# Recognition of an archaeal glutaredoxin domain by a nanobody

The target was a glutaredoxin domain-containing protein from Archaea.

Target sequence: MSKIIIYTTDVCPKCKILKGFFRSNNVAYEEMDMTTPAALTELAVNNIFTNVAPVLQIDDKFLTYKDIFEGTAVKEEQIMTLIA

Starting nanobody sequence: QLQLVESGGGLVQPGGSLRLSCEASGFIFGDNWDGWYRQAPGKQRELVAYIDSRGTIEYADSVKGRFTISRDNAKNTVYLQMNSLRPEDTAIYYCAKVIIPSRSYIDAYWGKGTPVTVSS

Modelled complex:
Amino acid sequence: MSKIIIYTTDVCPKCKILKGFFRSNNVAYEEMDMTTPAALTELAVNNIFTNVAPVLQIDDKFLTYKDIFEGTAVKEEQIMTLIA
Amino acid sequence: QLQLVESGGGLVQPGGSLRLSCEASGFIFGDNWDGWYRQAPGKQRELVAYIDSRGTIEYADSVKGRFTISRDNAKNTVYLQMNSLRPEDTAIYYCAKVIIPSRSYIDAYWGKGTPVTVSS
């Protein structure tokens, strides 16, 4: 069972899109506020230094918003392959 | 943009003290918090302490009672006073500054690190 965490900011339209995609596919996930020291620590130890949410963690893999989206569309097949 | 420069590291005996400084140069805007992290050889970087824009402070359990974080906003400088140092405190110490100019964006800056060695 994959560990899925979405790192978000307070105002994040793409975070809403990603969460909607996961809900539609019955994928459980946790959410962390990207502005907190706990979230920054986790991202930094995994060499993720992006300024923009979302960041998607699937087990030990981290995807930045450019990895998740083509424009406003979620890269659905690629992400679902990682979760399987 | 913003540059962070750590200083105050060095070699010290167990039980000794060091004071680390992190001076920020460049323009700072928005809410921010400051932190100290450390990374020992072969280990992951870990949070040591942070201080947020309201002055709320948190410490890692391993350093509580021995380390003190403080900030001088007039000098854009954050300090880490390290007392009762132990060999397990040996690491490269990094400061970080996180600026939150809006609710949709964060901007994280890291120093290059200052080495601390605690050795008998």

All structures and outcomes described here were predicted by computation, and none was measured in an experiment.

## CDR3 along the target's loops

Round 1 introduced D107T and A108P into the binder's CDR3, and the pair was predicted to strengthen binding. D107 had hydrogen-bonded to target N51, and T107 did so backbone to backbone. A108 had only grazed target L40 and N51, whereas P108 packed against both. Proline may have filled that space while stiffening the loop, although neither edit was tested alone. Binder V98 lost its contact with target L40, and binder R103 lost its backbone hydrogen bond and packing with target D10. This design became the reference for comparison.

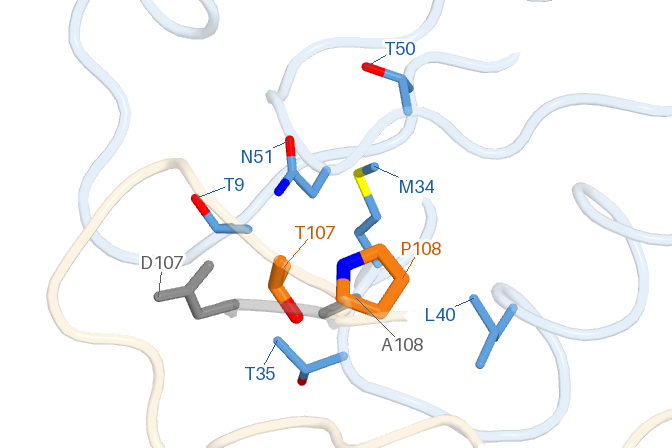
D107T and A108P, with old side chains in gray, new ones in orange, and target residues including L40 and N51 in blue. Dashes in these pictures mark polar contacts in a single prediction; the discussion ignores those that don't recur across predictions.

In round 2, S102N with Y105T was disfavored by the calculation. In the reference, S102 rested against target T9, while Y105 made backbone hydrogen bonds with target V11 and A53 and lay against C12 and V52. The variant could not be placed reliably, leaving its contacts unknown, but threonine may have been too small to replace the aromatic ring.

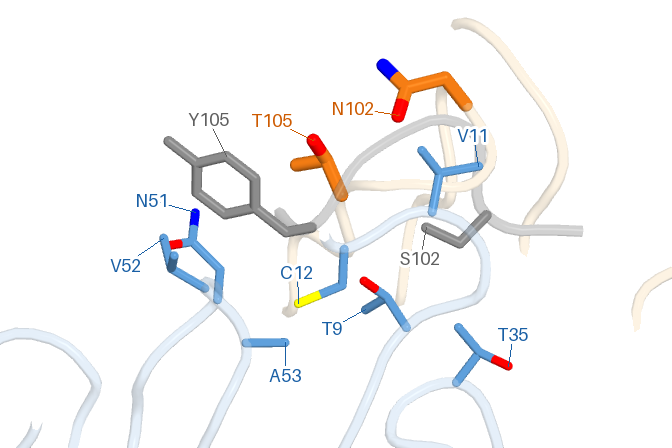
S102N and Y105T beside target T9, V11, C12, V52 and A53.

Round 3 combined V98I and T107Y, which were predicted to weaken binding. V98 had touched target T35, and T107 had supplied the backbone link to target N51. No dependable binding geometry emerged. Both edits added bulk, so crowding was a plausible cause.

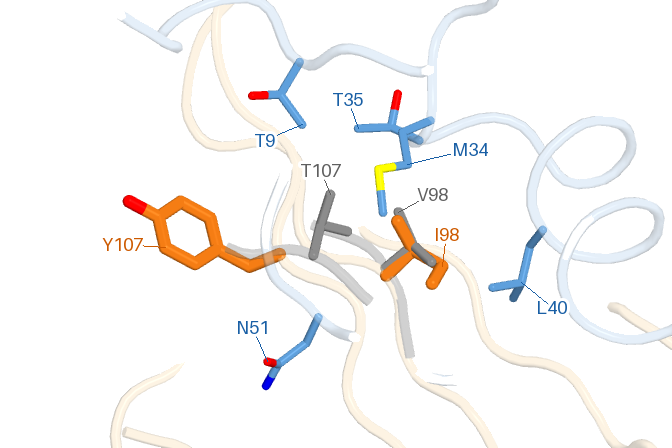
V98I and T107Y laid onto the reference pose, near target T35, L40 and N51.

## CDR1, CDR2 and CDR3 across the helix and loops

Round 4 paired W33R in CDR1 with Y105N, and the calculation strongly disfavored the result. W33 had hydrogen-bonded to the backbone of target T35 and covered T36, P37 and L40, where a loop enters a helix. Arginine can donate hydrogen bonds but lacks the broad nonpolar face of tryptophan, and Y105N removed the ring beside target C12 and V52. Lost aromatic packing was a likely explanation, though the variant's position was uncertain.

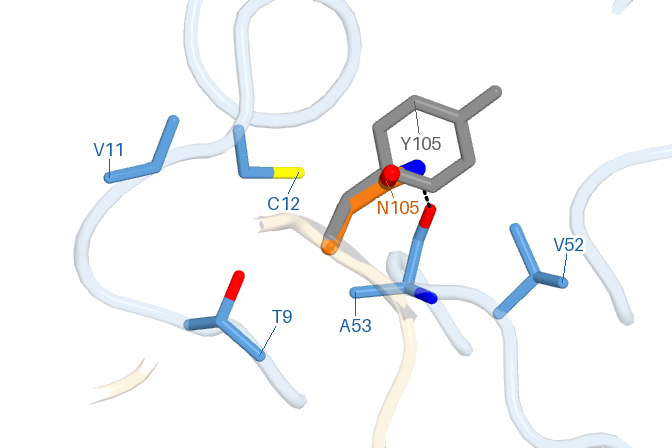
Y105N with target T9, V11, C12, V52 and A53.

Weaker binding was predicted for S104Y and T107N in round 5. The original residues had used their backbones to bond to target T9 and N51, respectively. Such bonds can in principle survive a substitution, but the new side chains may have altered the loop's preferred shape. There was no trustworthy model of the complex to confirm this.

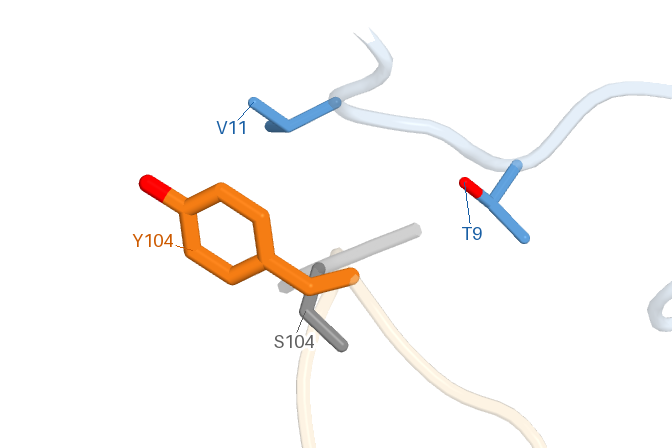
S104Y next to target T9 and V11.

Round 6 tried E58D in CDR2 together with Y105T and was disfavored by the calculation. E58 had made no lasting contact with the target, and the new interface was unresolved. The shared result with round 2 pointed toward the loss of tyrosine packing on target C12 and V52, without isolating it.

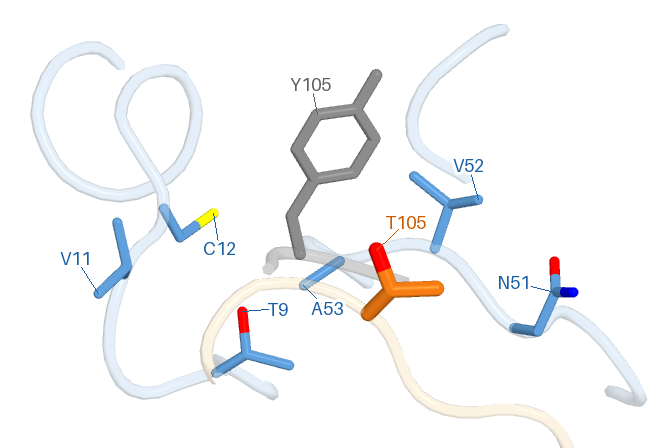
Y105T among target V11, C12, N51, V52 and A53.

The edits of round 7, T107D and P108L, were predicted to weaken binding. They restored the starting aspartate near target N51 and replaced the proline that had fitted against target L40 and N51. The variant found no clear placement. Since leucine is also nonpolar, proline's compactness or rigidity may have mattered, although the aspartate could equally have been responsible.

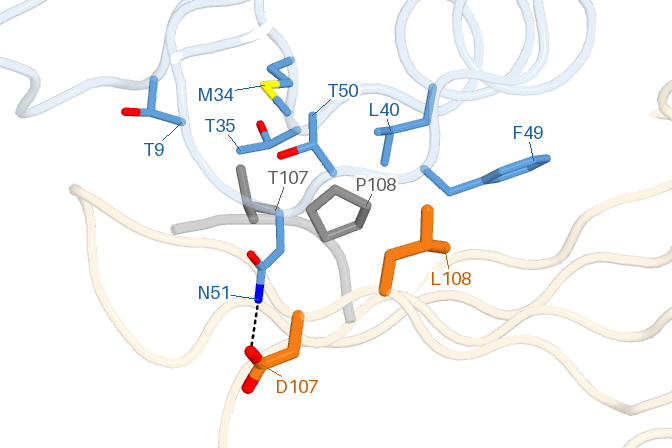
T107D and P108L near target M34, L40, F49 and N51.

In round 8, Y50L in CDR2 and S104T in CDR3 were predicted to weaken binding greatly. Binder Y50 had lain against target P37, and the backbone of S104 had bonded to target T9. Aromatic faces suit proline rings, a match leucine may have failed to reproduce, while branched threonine could have strained CDR3. The new contacts could not be assigned.

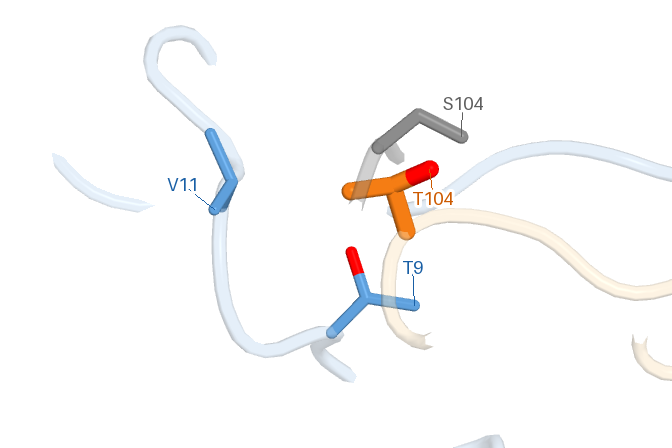
S104T beside target T9 and V11.

Round 9 changed adjacent residues with Y105N and I106M, a combination the calculation disfavored. Y105 had engaged the target loops around C12 and V52, and I106 had leaned on target N51. With no reliable structure, it could only be inferred that a small amide and a flexible methionine fitted this surface less well.

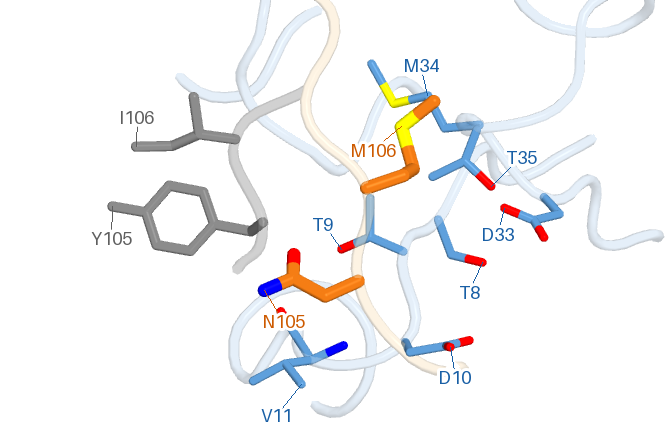
Y105N and I106M superposed on the reference pose, with target T9, V11, M34 and T35.

V98T and T107H followed in round 10 and were predicted to weaken binding. The first put a hydroxyl where valine had met target T35, and the second put a ring on the residue bonded to target N51. The bound arrangement was uncertain. As in round 3, both positions changed together, so their effects could not be separated.

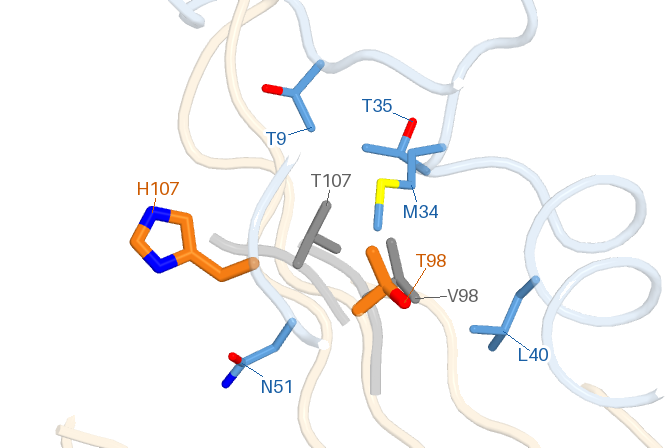
V98T and T107H laid onto the reference pose, near target M34, T35 and N51.

Round 11, A96V with S104Y, was strongly disfavored by the calculation. A96 had only brushed target L40, and S104 had bonded to target T9; their replacements could not be located with confidence. The penalty exceeded that of round 5, which also contained S104Y, suggesting little room for a branched side chain at binder position 96.

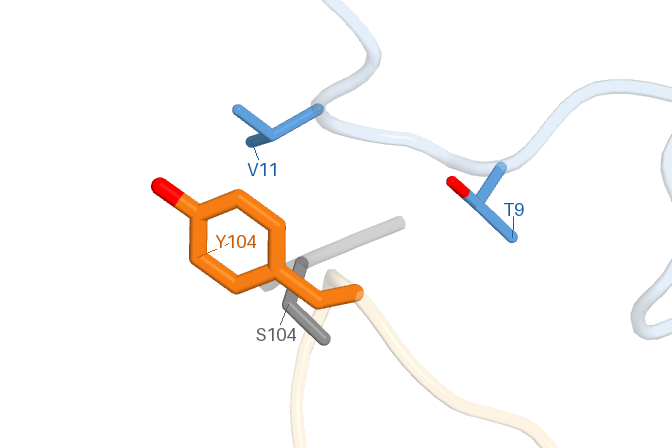
S104Y with target T9 and V11.

Round 12 made the edits W33F and I99V, for which much weaker binding was predicted. I99 had no stable target contact, making W33F the likelier cause, though an effect on CDR3 shape remained possible. The variant had no well-defined pose, but phenylalanine offers less surface for target T36, P37 and L40 and lacks the indole NH to bond with the T35 backbone.

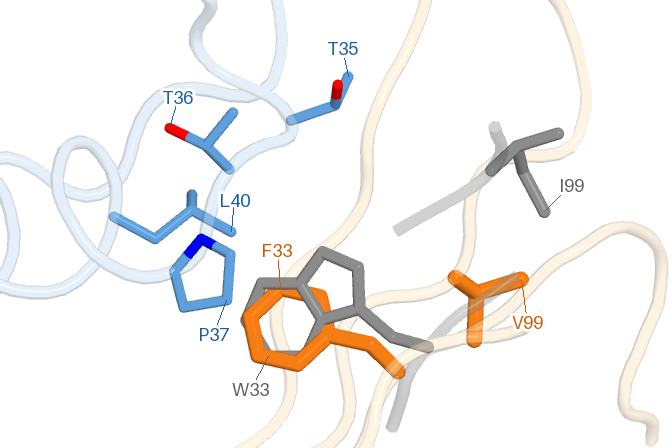
W33F and I99V with target T35, T36, P37 and L40.

S102H and Y105I, tested in round 13, were disfavored by the calculation. Histidine enlarged the residue against target T9, and isoleucine replaced the ring against target C12 and V52. No convincing complex resulted. Nonpolar character alone may have been insufficient at position 105, although the histidine could also have contributed.

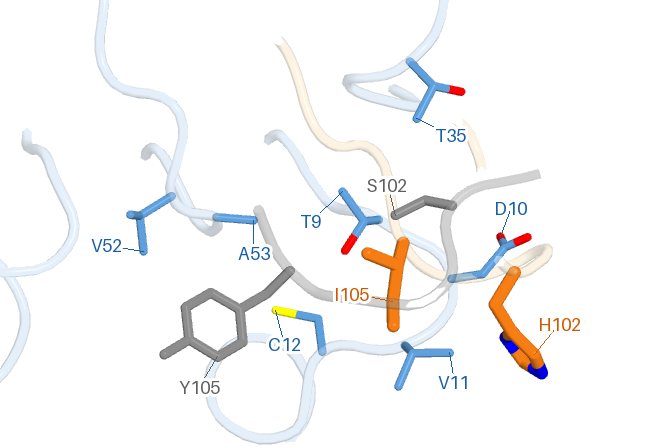
S102H and Y105I overlaid on the reference pose, beside target T9, V11, C12 and V52.

Round 14 brought Y50F and A96F, and binding was predicted to weaken sharply. Y50F kept the ring that had met target P37 and removed only its hydroxyl, whereas A96F added considerable bulk near target L40. Crowding at position 96 would agree with round 11, but the variant's placement was doubtful and a role for the hydroxyl was not excluded.

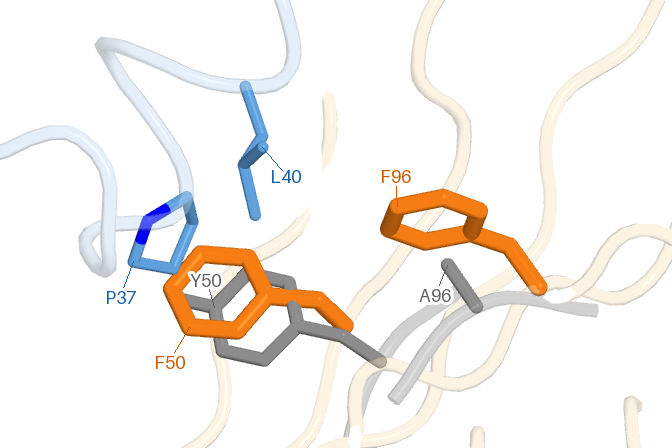
Y50F and A96F near target P37 and L40.

## CDR3 and the rim of the interface

In round 15, Y105Q with T107Y was disfavored by the calculation. Q105 kept neither the backbone bonds to target V11 and A53 nor the packing on C12 and V52. Y107 rested on target N51 in place of the earlier backbone bond. Binder R103 gained a salt bridge, a backbone hydrogen bond and packing with target D10, which apparently did not make up for these losses.

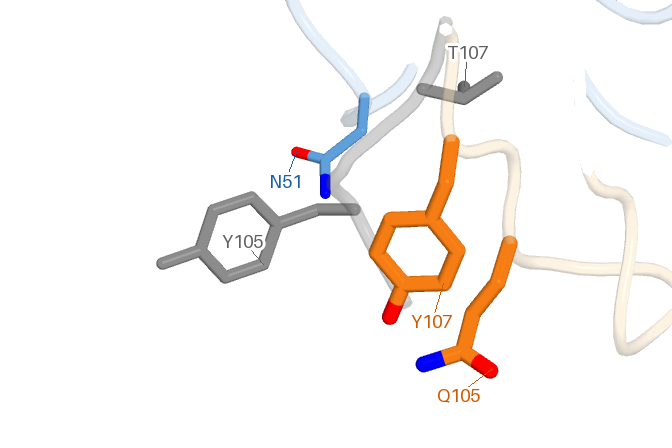
Y105Q and T107Y beside target N51, with the reference laid onto the new pose.

Round 16 combined D31I in CDR1 with I100D in CDR3 and was predicted to strengthen binding greatly. Position 31 made no persistent target contact before or after, and D100 lacked even the faint touch of I100 on target T35. Elsewhere, binder Y105 gained packing on target T9 and V11, and P108 on target M34. The edited residues' own contacts did not explain the outcome; moving an aspartate between loops may have changed how CDR3 settled. Both edits were kept.

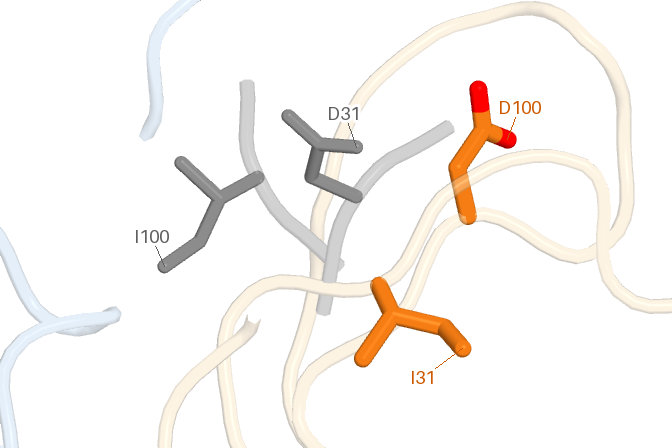
D31I and I100D, with the previous binder laid onto the new pose.

## What the target wants from a binder

The best design carried D31I, I100D, D107T and A108P, and the calculation strongly favored it over the start.

Final nanobody sequence: QLQLVESGGGLVQPGGSLRLSCEASGFIFGINWDGWYRQAPGKQRELVAYIDSRGTIEYADSVKGRFTISRDNAKNTVYLQMNSLRPEDTAIYYCAKVIDPSRSYITPYWGKGTPVTVSS

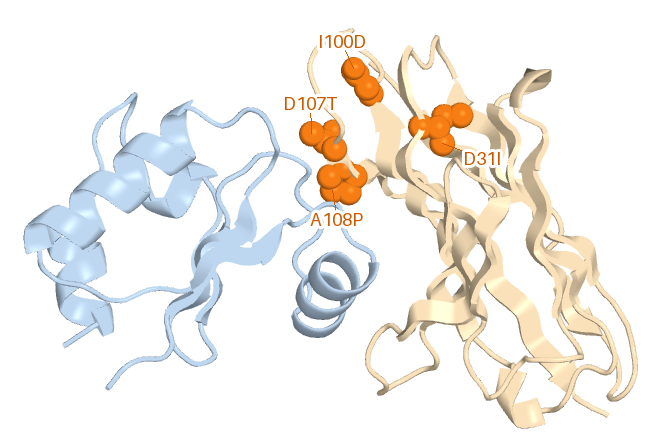
The final complex, with the target in pale blue, the binder in pale orange and side chains that differ from the start as orange spheres.

In this confidently modelled interface, aromatic residues lined the target's helix. Binder W33 covered target T36, P37 and L40 and bonded to the T35 backbone, while binder Y50 met P37. From the framework, which was never edited, Y37 hydrogen-bonded to target T41, W110 packed on L40, A44 and F49, Q44 touched target V45, and R45 lay against target A44 and F49. In CDR3, V98 and I106 contacted target T35, Y105 met target T9 and V11, and P108 fitted against target M34, L40 and N51.

The predictions favored tryptophan at binder position 33, tyrosines at 50 and 105, small residues at 96, 102 and 104, branched nonpolar residues at 98 and 106, and threonine followed by proline at 107 and 108. Away from direct contact, they favored isoleucine at 31 together with aspartate at 100. They disfavored every design that replaced Y105, and strongly disfavored those that replaced W33 or Y50 or enlarged A96. Because all edits came in pairs, these preferences for individual positions remained inferences.